# Swapping side chains on a minibinder for a thaumatin-like protein

The starting design was a 65-residue minibinder with two helices, set against a thaumatin-like protein from Pythiaceae, or possibly one domain of it.

Target: MVKATFAIGMALGAMAAADATKINFINQCGYNVDLQHVQGGSQIARLSNIAPGTAYAYYANGPAHMFRHGYGDQATLAEFSIPGDGKAWYDISIIPPGPGQCRSYEDCKGATGRKGFNVPMNIAPKQNANGRNCRQLVCPADDKWACADAYHFPADTKTHDCPDWTEFDVVFCPGGPGGNGGGGVK

Starting binder: QDFFNSDDSDFFGTIEEAIREAKERIEEIMEENRDEDSDELLKYAEEFVIHIFIHAYMRYMRRRQ

Helix 2 lay across the target's strands, touching E79 and W89 as well as T157 and T159 in a loop. Helix 1 met the target's loops at G100, P154 and A155. All structures and outcomes here were computed, and none was measured. Each trial was compared with the parent, the best design up to that point.

## Trial 1: A22D and M58K

The binder received A to D at position 22, which grazed the target's T157, and M to K at position 58, which rested on A64 and E79. The variant came out far behind in the prediction and was dropped. It had no reliable pose. Both swaps put charge in place of nonpolar side chains, so either may have disturbed packing.

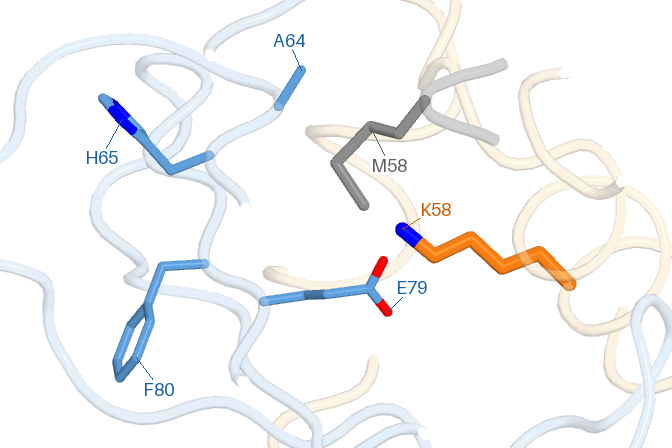
M58K near A64 and E79, with the variant laid onto the parent's pose, the old side chain gray, the new one orange and target residues blue. Throughout, dashed lines are the polar contacts of just the one model drawn; the text follows the consensus of the predictions, so the two can differ.

## Trial 2: E17L and E47Q

Helix 1 took E to L at position 17, which touched the target's A155. Helix 2 took E to Q at position 47, which lay against D85 and W89. The modelled interface improved, and this became the parent. L17 leaned on the target's R103, while Q47 kept its neighbors and added K87. The neutral amide probably relieved repulsion from the acidic D85, though L17 may also have contributed.

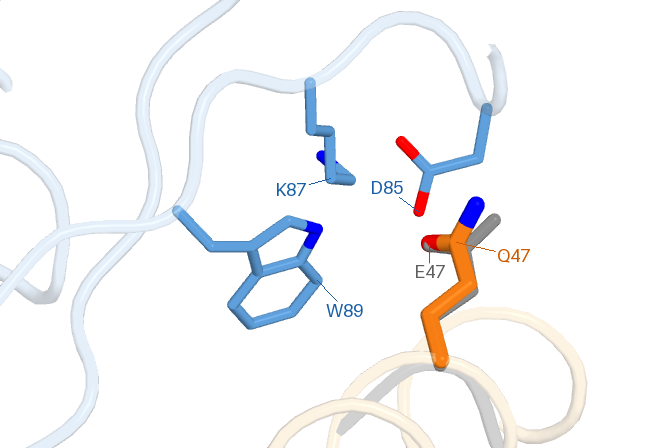
E47Q beside the target's D85, K87 and W89.

## Trial 3: I52T

The only swap was I to T at position 52, where helix 2 pressed against the target's T157. It was predicted to be strongly deleterious and was discarded. No dependable pose emerged. Threonine is branched like isoleucine but smaller and polar, which suggests that this site needed hydrophobic bulk.

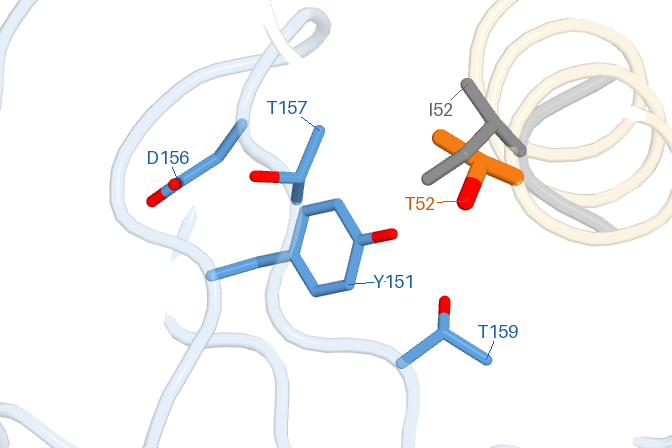
I52T near the target's Y151, T157 and T159.

## Trial 4: A18Y, Y44W and R59Y

This trial combined A to Y at position 18, Y to W at position 44 and R to Y at position 59. A18 had touched the target's A155, and R59 its I95. Y44 had packed against K87 and D161 and hydrogen-bonded to N133 and D161. The modelled interface deteriorated, so the parent stayed.

Both new tyrosines reached the target's P154, but the binder's D10 and T14 lost their contacts. W44 kept the bond to D161 while losing the one to N133. Added bulk may have displaced helix 1, and tryptophan's ring NH may have been a poor substitute for a hydroxyl that both donates and accepts hydrogen bonds.

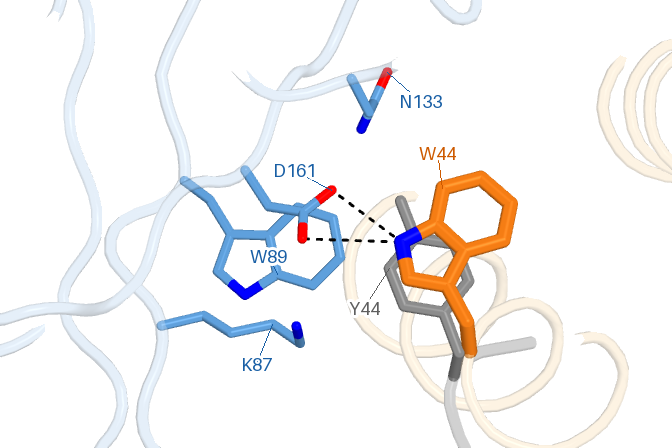
Y44W among the target's K87, W89, N133 and D161.

## Trial 5: E21I and R62H

The swaps were E to I at position 21, which touched the target's F153, and R to H at position 62, which lay on V38 and M66 and formed a salt bridge with E79. The pair came out behind in the prediction and was not kept. I21 added the target's T157, but H62 traded arginine's contacts for a hydrogen bond to the G40 backbone. The shorter, mostly neutral histidine was the likelier cause.

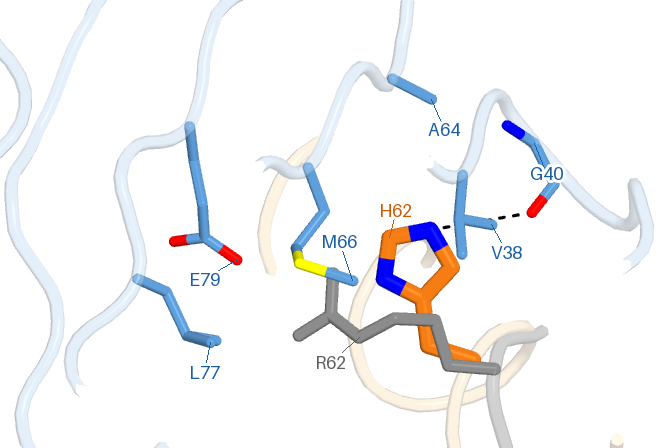
R62H with the target's V38, G40, M66 and E79.

## Trial 6: L17M and R59Q

The binder took L to M at position 17, next to the target's R103, and R to Q at position 59, next to I95. Together they were predicted to be neutral, and the parent was retained. M17 touched R103 and A155, while Q59 only brushed its surroundings. Apparently the R59 contact could be loosened, unless methionine made up the difference.

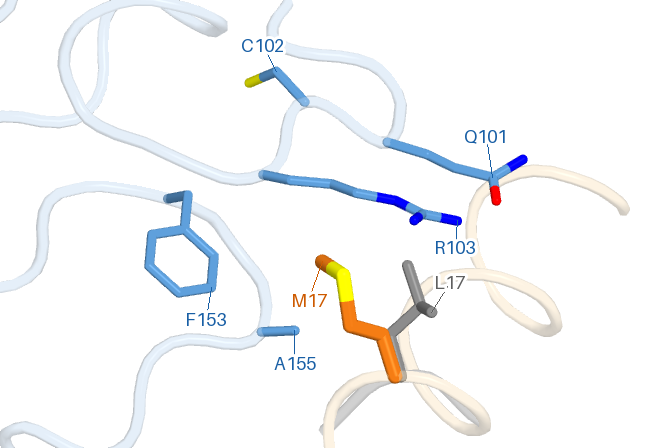
L17M near the target's Q101, R103 and A155.

## Trial 7: D10Y and T14S

Helix 1 received D to Y at position 10, which touched the target's G100, and T to S at position 14, which sat on P154 and A155. This variant fell behind in the prediction and was set aside. Y10 still met G100, but S14 scarcely reached the target. Losing threonine's methyl group may have cost packing that the tyrosine did not replace.

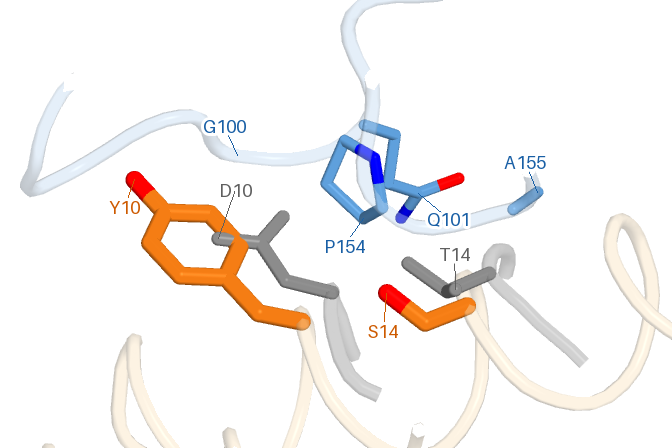
T14S and D10Y facing the target's G100, P154 and A155.

## Trial 8: N33L, F48N and H51V

Here N to L at position 33 accompanied F to N at position 48 and H to V at position 51. N33 had hydrogen-bonded to the target's R132, F48 had covered W89 and T159, and H51 had touched W89. The modelled interface deteriorated sharply, and the swaps were dropped. The binder found no convincing placement. Removing both rings from W89 was a plausible cause, although no swap was isolated.

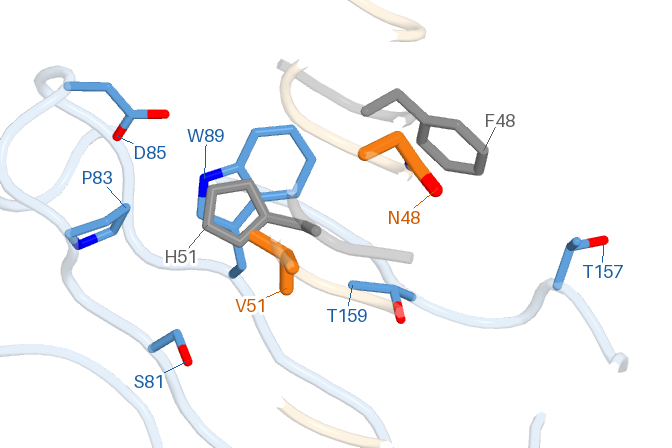
H51V and F48N near the target's W89 and T159.

## Trial 9: N33E and M58W

This trial paired N to E at position 33, the partner of the target's R132, with M to W at position 58, which rested on A64 and E79. It came out ahead in the prediction and became the parent. E33 lay along R132, W58 covered G40 and A64, and the binder's L17 and I29 gained contacts with A155 and N133, respectively. Glycine and alanine leave room for a broad ring, which may have suited tryptophan, but the credit could not be divided.

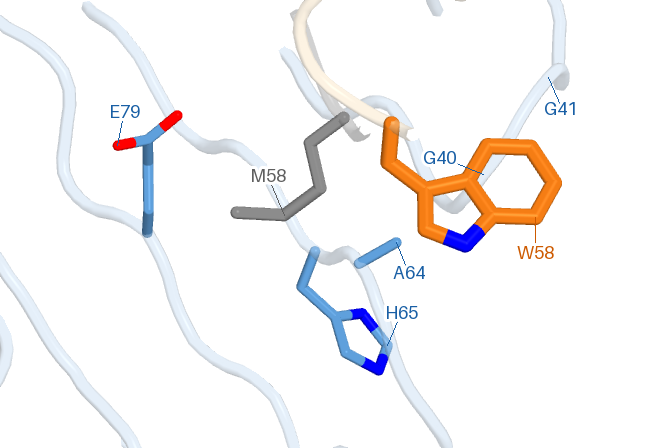
M58W beside the target's G40, G41 and A64.

## Trial 10: E21W, H51N and I52V

The swaps were E to W at position 21, H to N at position 51 and I to V at position 52. E21 had skimmed the target's A155 and T157, H51 had packed on W89 and T159 and hydrogen-bonded to the latter, and I52 had touched T157. The set was predicted to be highly deleterious and was abandoned. Its pose was uncertain. Shrinking position 52 echoed trial 3, though the lost histidine or bulky W21 could also have been responsible.

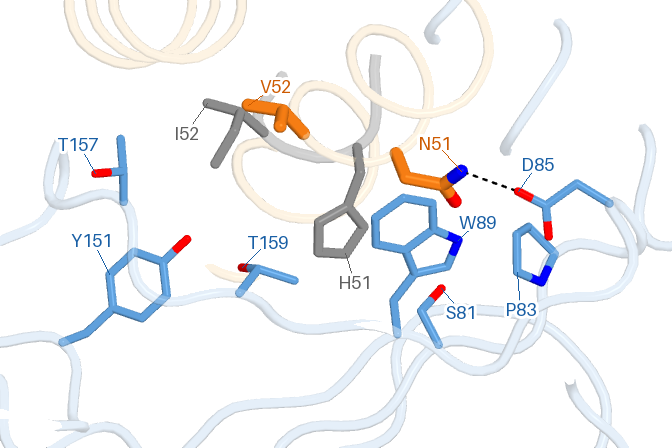
H51N and I52V near the target's W89, T157 and T159.

## Trial 11: E32W, H55W and Q65M

The binder took E to W at position 32, H to W at position 55 and Q to M at position 65. E32 had grazed the target's G131 and R132. H55 had hydrogen-bonded to E79 and D91 and touched Y151, while Q65 had bonded to the G41 backbone. The variant finished far behind in the prediction, leaving the parent in place.

The pose shifted. W32 engaged the target's R132 and N133, but M65 had no lasting contact, and H51 lost its bond to T159. W55 lay against A64, E79, F80 and S81 without histidine's hydrogen bonds, suggesting that extra packing could not replace a polar fit.

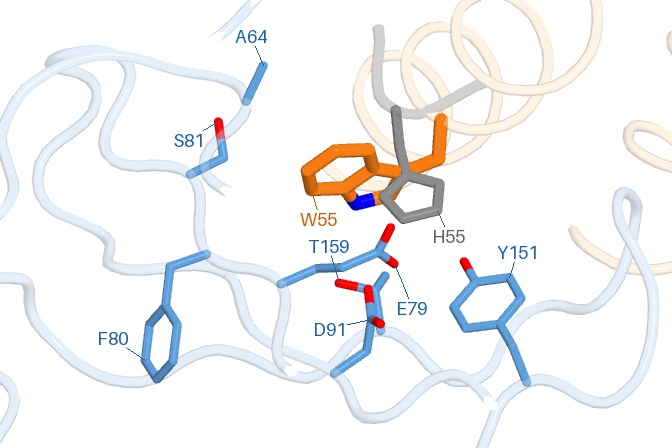
H55W among the target's E79, S81, D91 and Y151.

## Trial 12: E33R

A single swap, E to R at position 33, reversed the charge lying against the target's R132. The modelled interface improved, and the swap was carried forward. The contacts did not explain why: R33 put like charges close together, and the binder's R25 and I29 both lost touch with the target's N133.

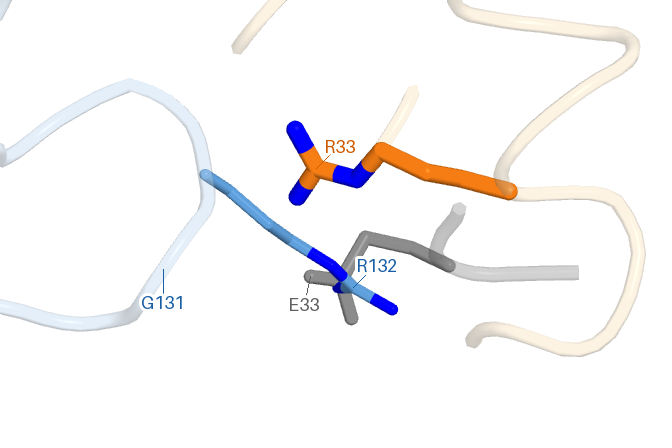
E33R beside the target's G131 and R132.

## Trial 13: D2R, F3Y and E36D

The binder's loops received D to R at position 2, F to Y at position 3 and E to D at position 36. Only E36 had a steady contact, a salt bridge with the target's R132. The combination was predicted to be beneficial and became the parent. D36 kept the bridge, R2 and Y3 made no stable contacts, and F48 lost its contact with the target's T157. Nothing here clearly accounted for the gain.

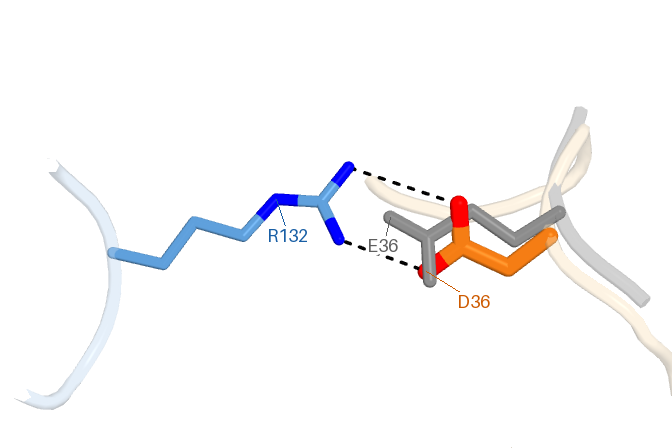
E36D next to the target's R132.

## Trial 14: G13R and R59A

The swaps were G to R at position 13, which brushed the target's Q101, and R to A at position 59, which lay on I95. The modelled interface deteriorated, and neither was kept. R13 settled against Q101, but A59 lost steady contact and R62 left the target's V38. Since glutamine had been tolerated at position 59, alanine may simply have been too short, although R13 could have shared the blame.

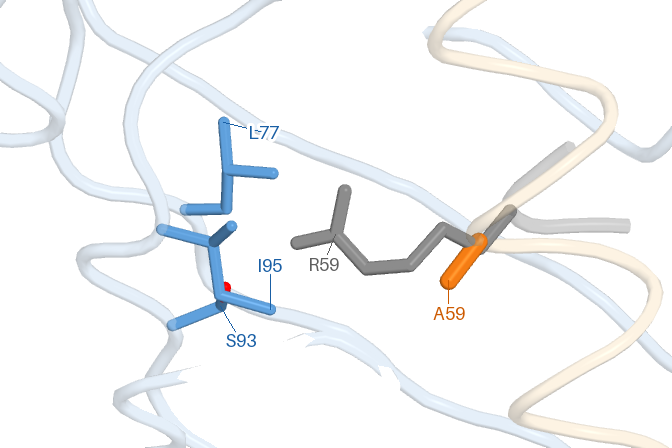
R59A near the target's L77, S93 and I95.

## Trial 15: R33N and H51E

This variant carried R to N at position 33, by then packed against the target's R132, and H to E at position 51, which touched W89 and hydrogen-bonded to T159. The prediction put it far behind, so the parent stood. N33 made no lasting contact, and D36 lost its salt bridge. E51 still touched W89 but bonded to the target's S81 instead. Losing the histidine ring or loosening the hold on R132 could each have been costly.

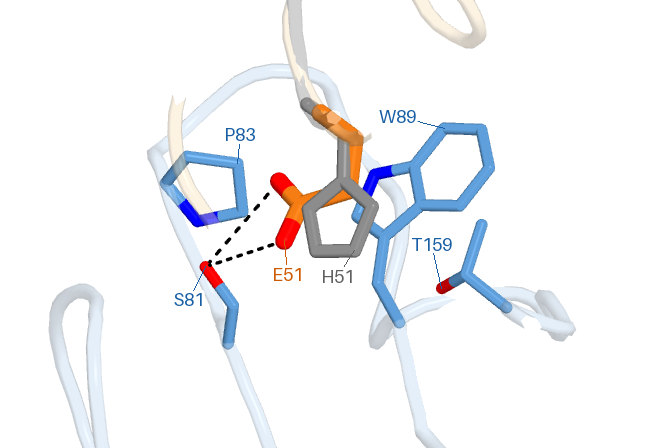
H51E with the target's S81, W89 and T159.

## Trial 16: E21M and Q47K

Helix 1 took E to M at position 21, beside the target's A155. Helix 2 took Q to K at position 47, which hydrogen-bonded to the D85 backbone and touched K87 and W89. The modelled interface was essentially unchanged, and the parent was kept. M21 added the target's F153, while K47 preserved the backbone bond but left K87. Avoiding an acid near D85 seemed to matter more than supplying a positive charge.

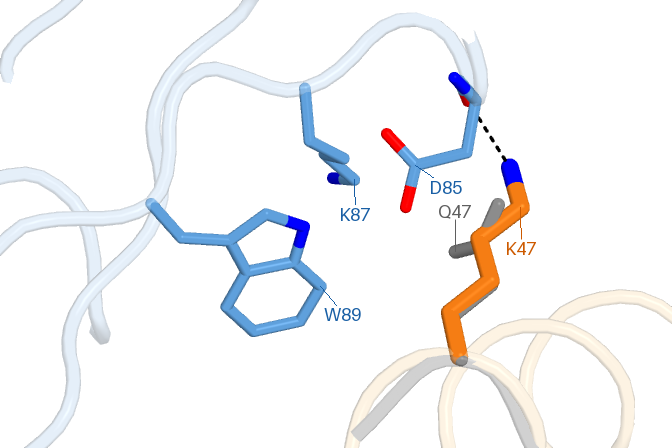
Q47K beside the target's D85, K87 and W89.

## Trial 17: A22G and D36R

The binder received A to G at position 22, which skimmed the target's T157, and D to R at position 36, the salt-bridge partner of R132. The pair was predicted to be strongly deleterious and was discarded. G22 still grazed T157, but R36 faced R132 with a like charge, and R33 lost its packing there. New bonds from R25 to the target's N133 and from R59 to E79 did not compensate. Repulsion was a likely cause, and glycine may also have weakened helix 1.

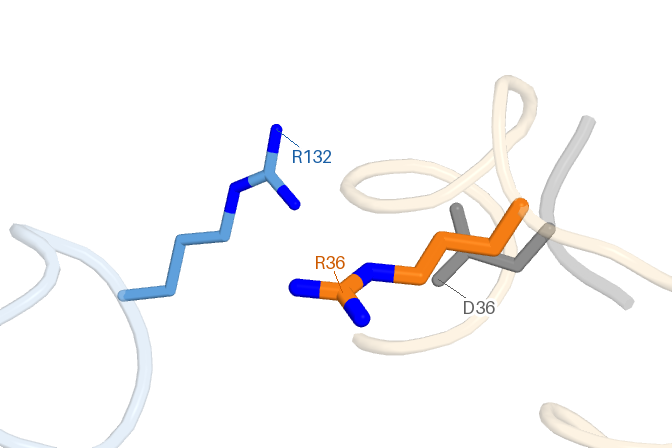
D36R next to the target's R132.

## The resulting design

The best design came from trial 13. It was far ahead of the start in the prediction, with a confidently modelled interface, and differed at R2, Y3, L17, R33, D36, Q47 and W58.

Final binder: QRYFNSDDSDFFGTIELAIREAKERIEEIMEERRDDDSDELLKYAEQFVIHIFIHAYWRYMRRRQ

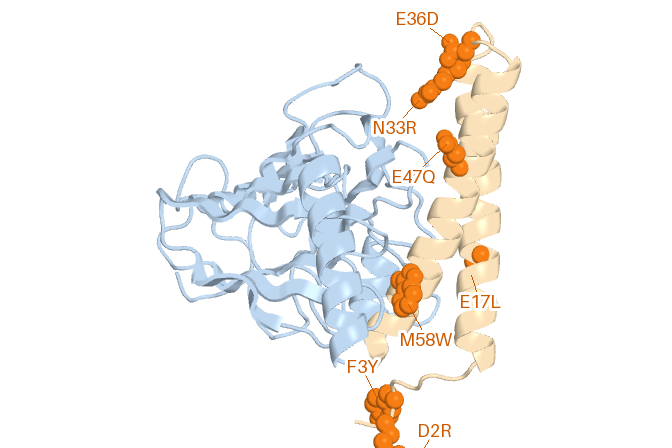
The final complex, with the target pale blue, the binder pale orange and side chains that differ from the start as orange spheres.

## What the predictions favored

Helix 2 carried most of the modelled interface. The predictions favored rings at binder positions 48 and 51 against the target's W89 and T159, hydrophobic bulk at position 52, and histidine at position 55 to hydrogen-bond with E79 and D91. Around these, they favored Y44 bonding to the target's N133 and D161, glutamine or lysine at position 47 near D85, tryptophan at position 58 over G40 and A64, and R62 paired with E79.

Elsewhere on the binder, the preferences were threonine over serine at position 14, leucine or methionine at position 17, and an acid at position 36 facing the target's R132. Arginine at position 33 was favored despite its charge, for no evident reason.

The changes to avoid were shrinking I52, replacing H51 or H55, removing the acid at position 36, and putting aspartate or glycine at position 22. Only I52T and E33R were tested alone, so the other preferences remained inferences from combined swaps.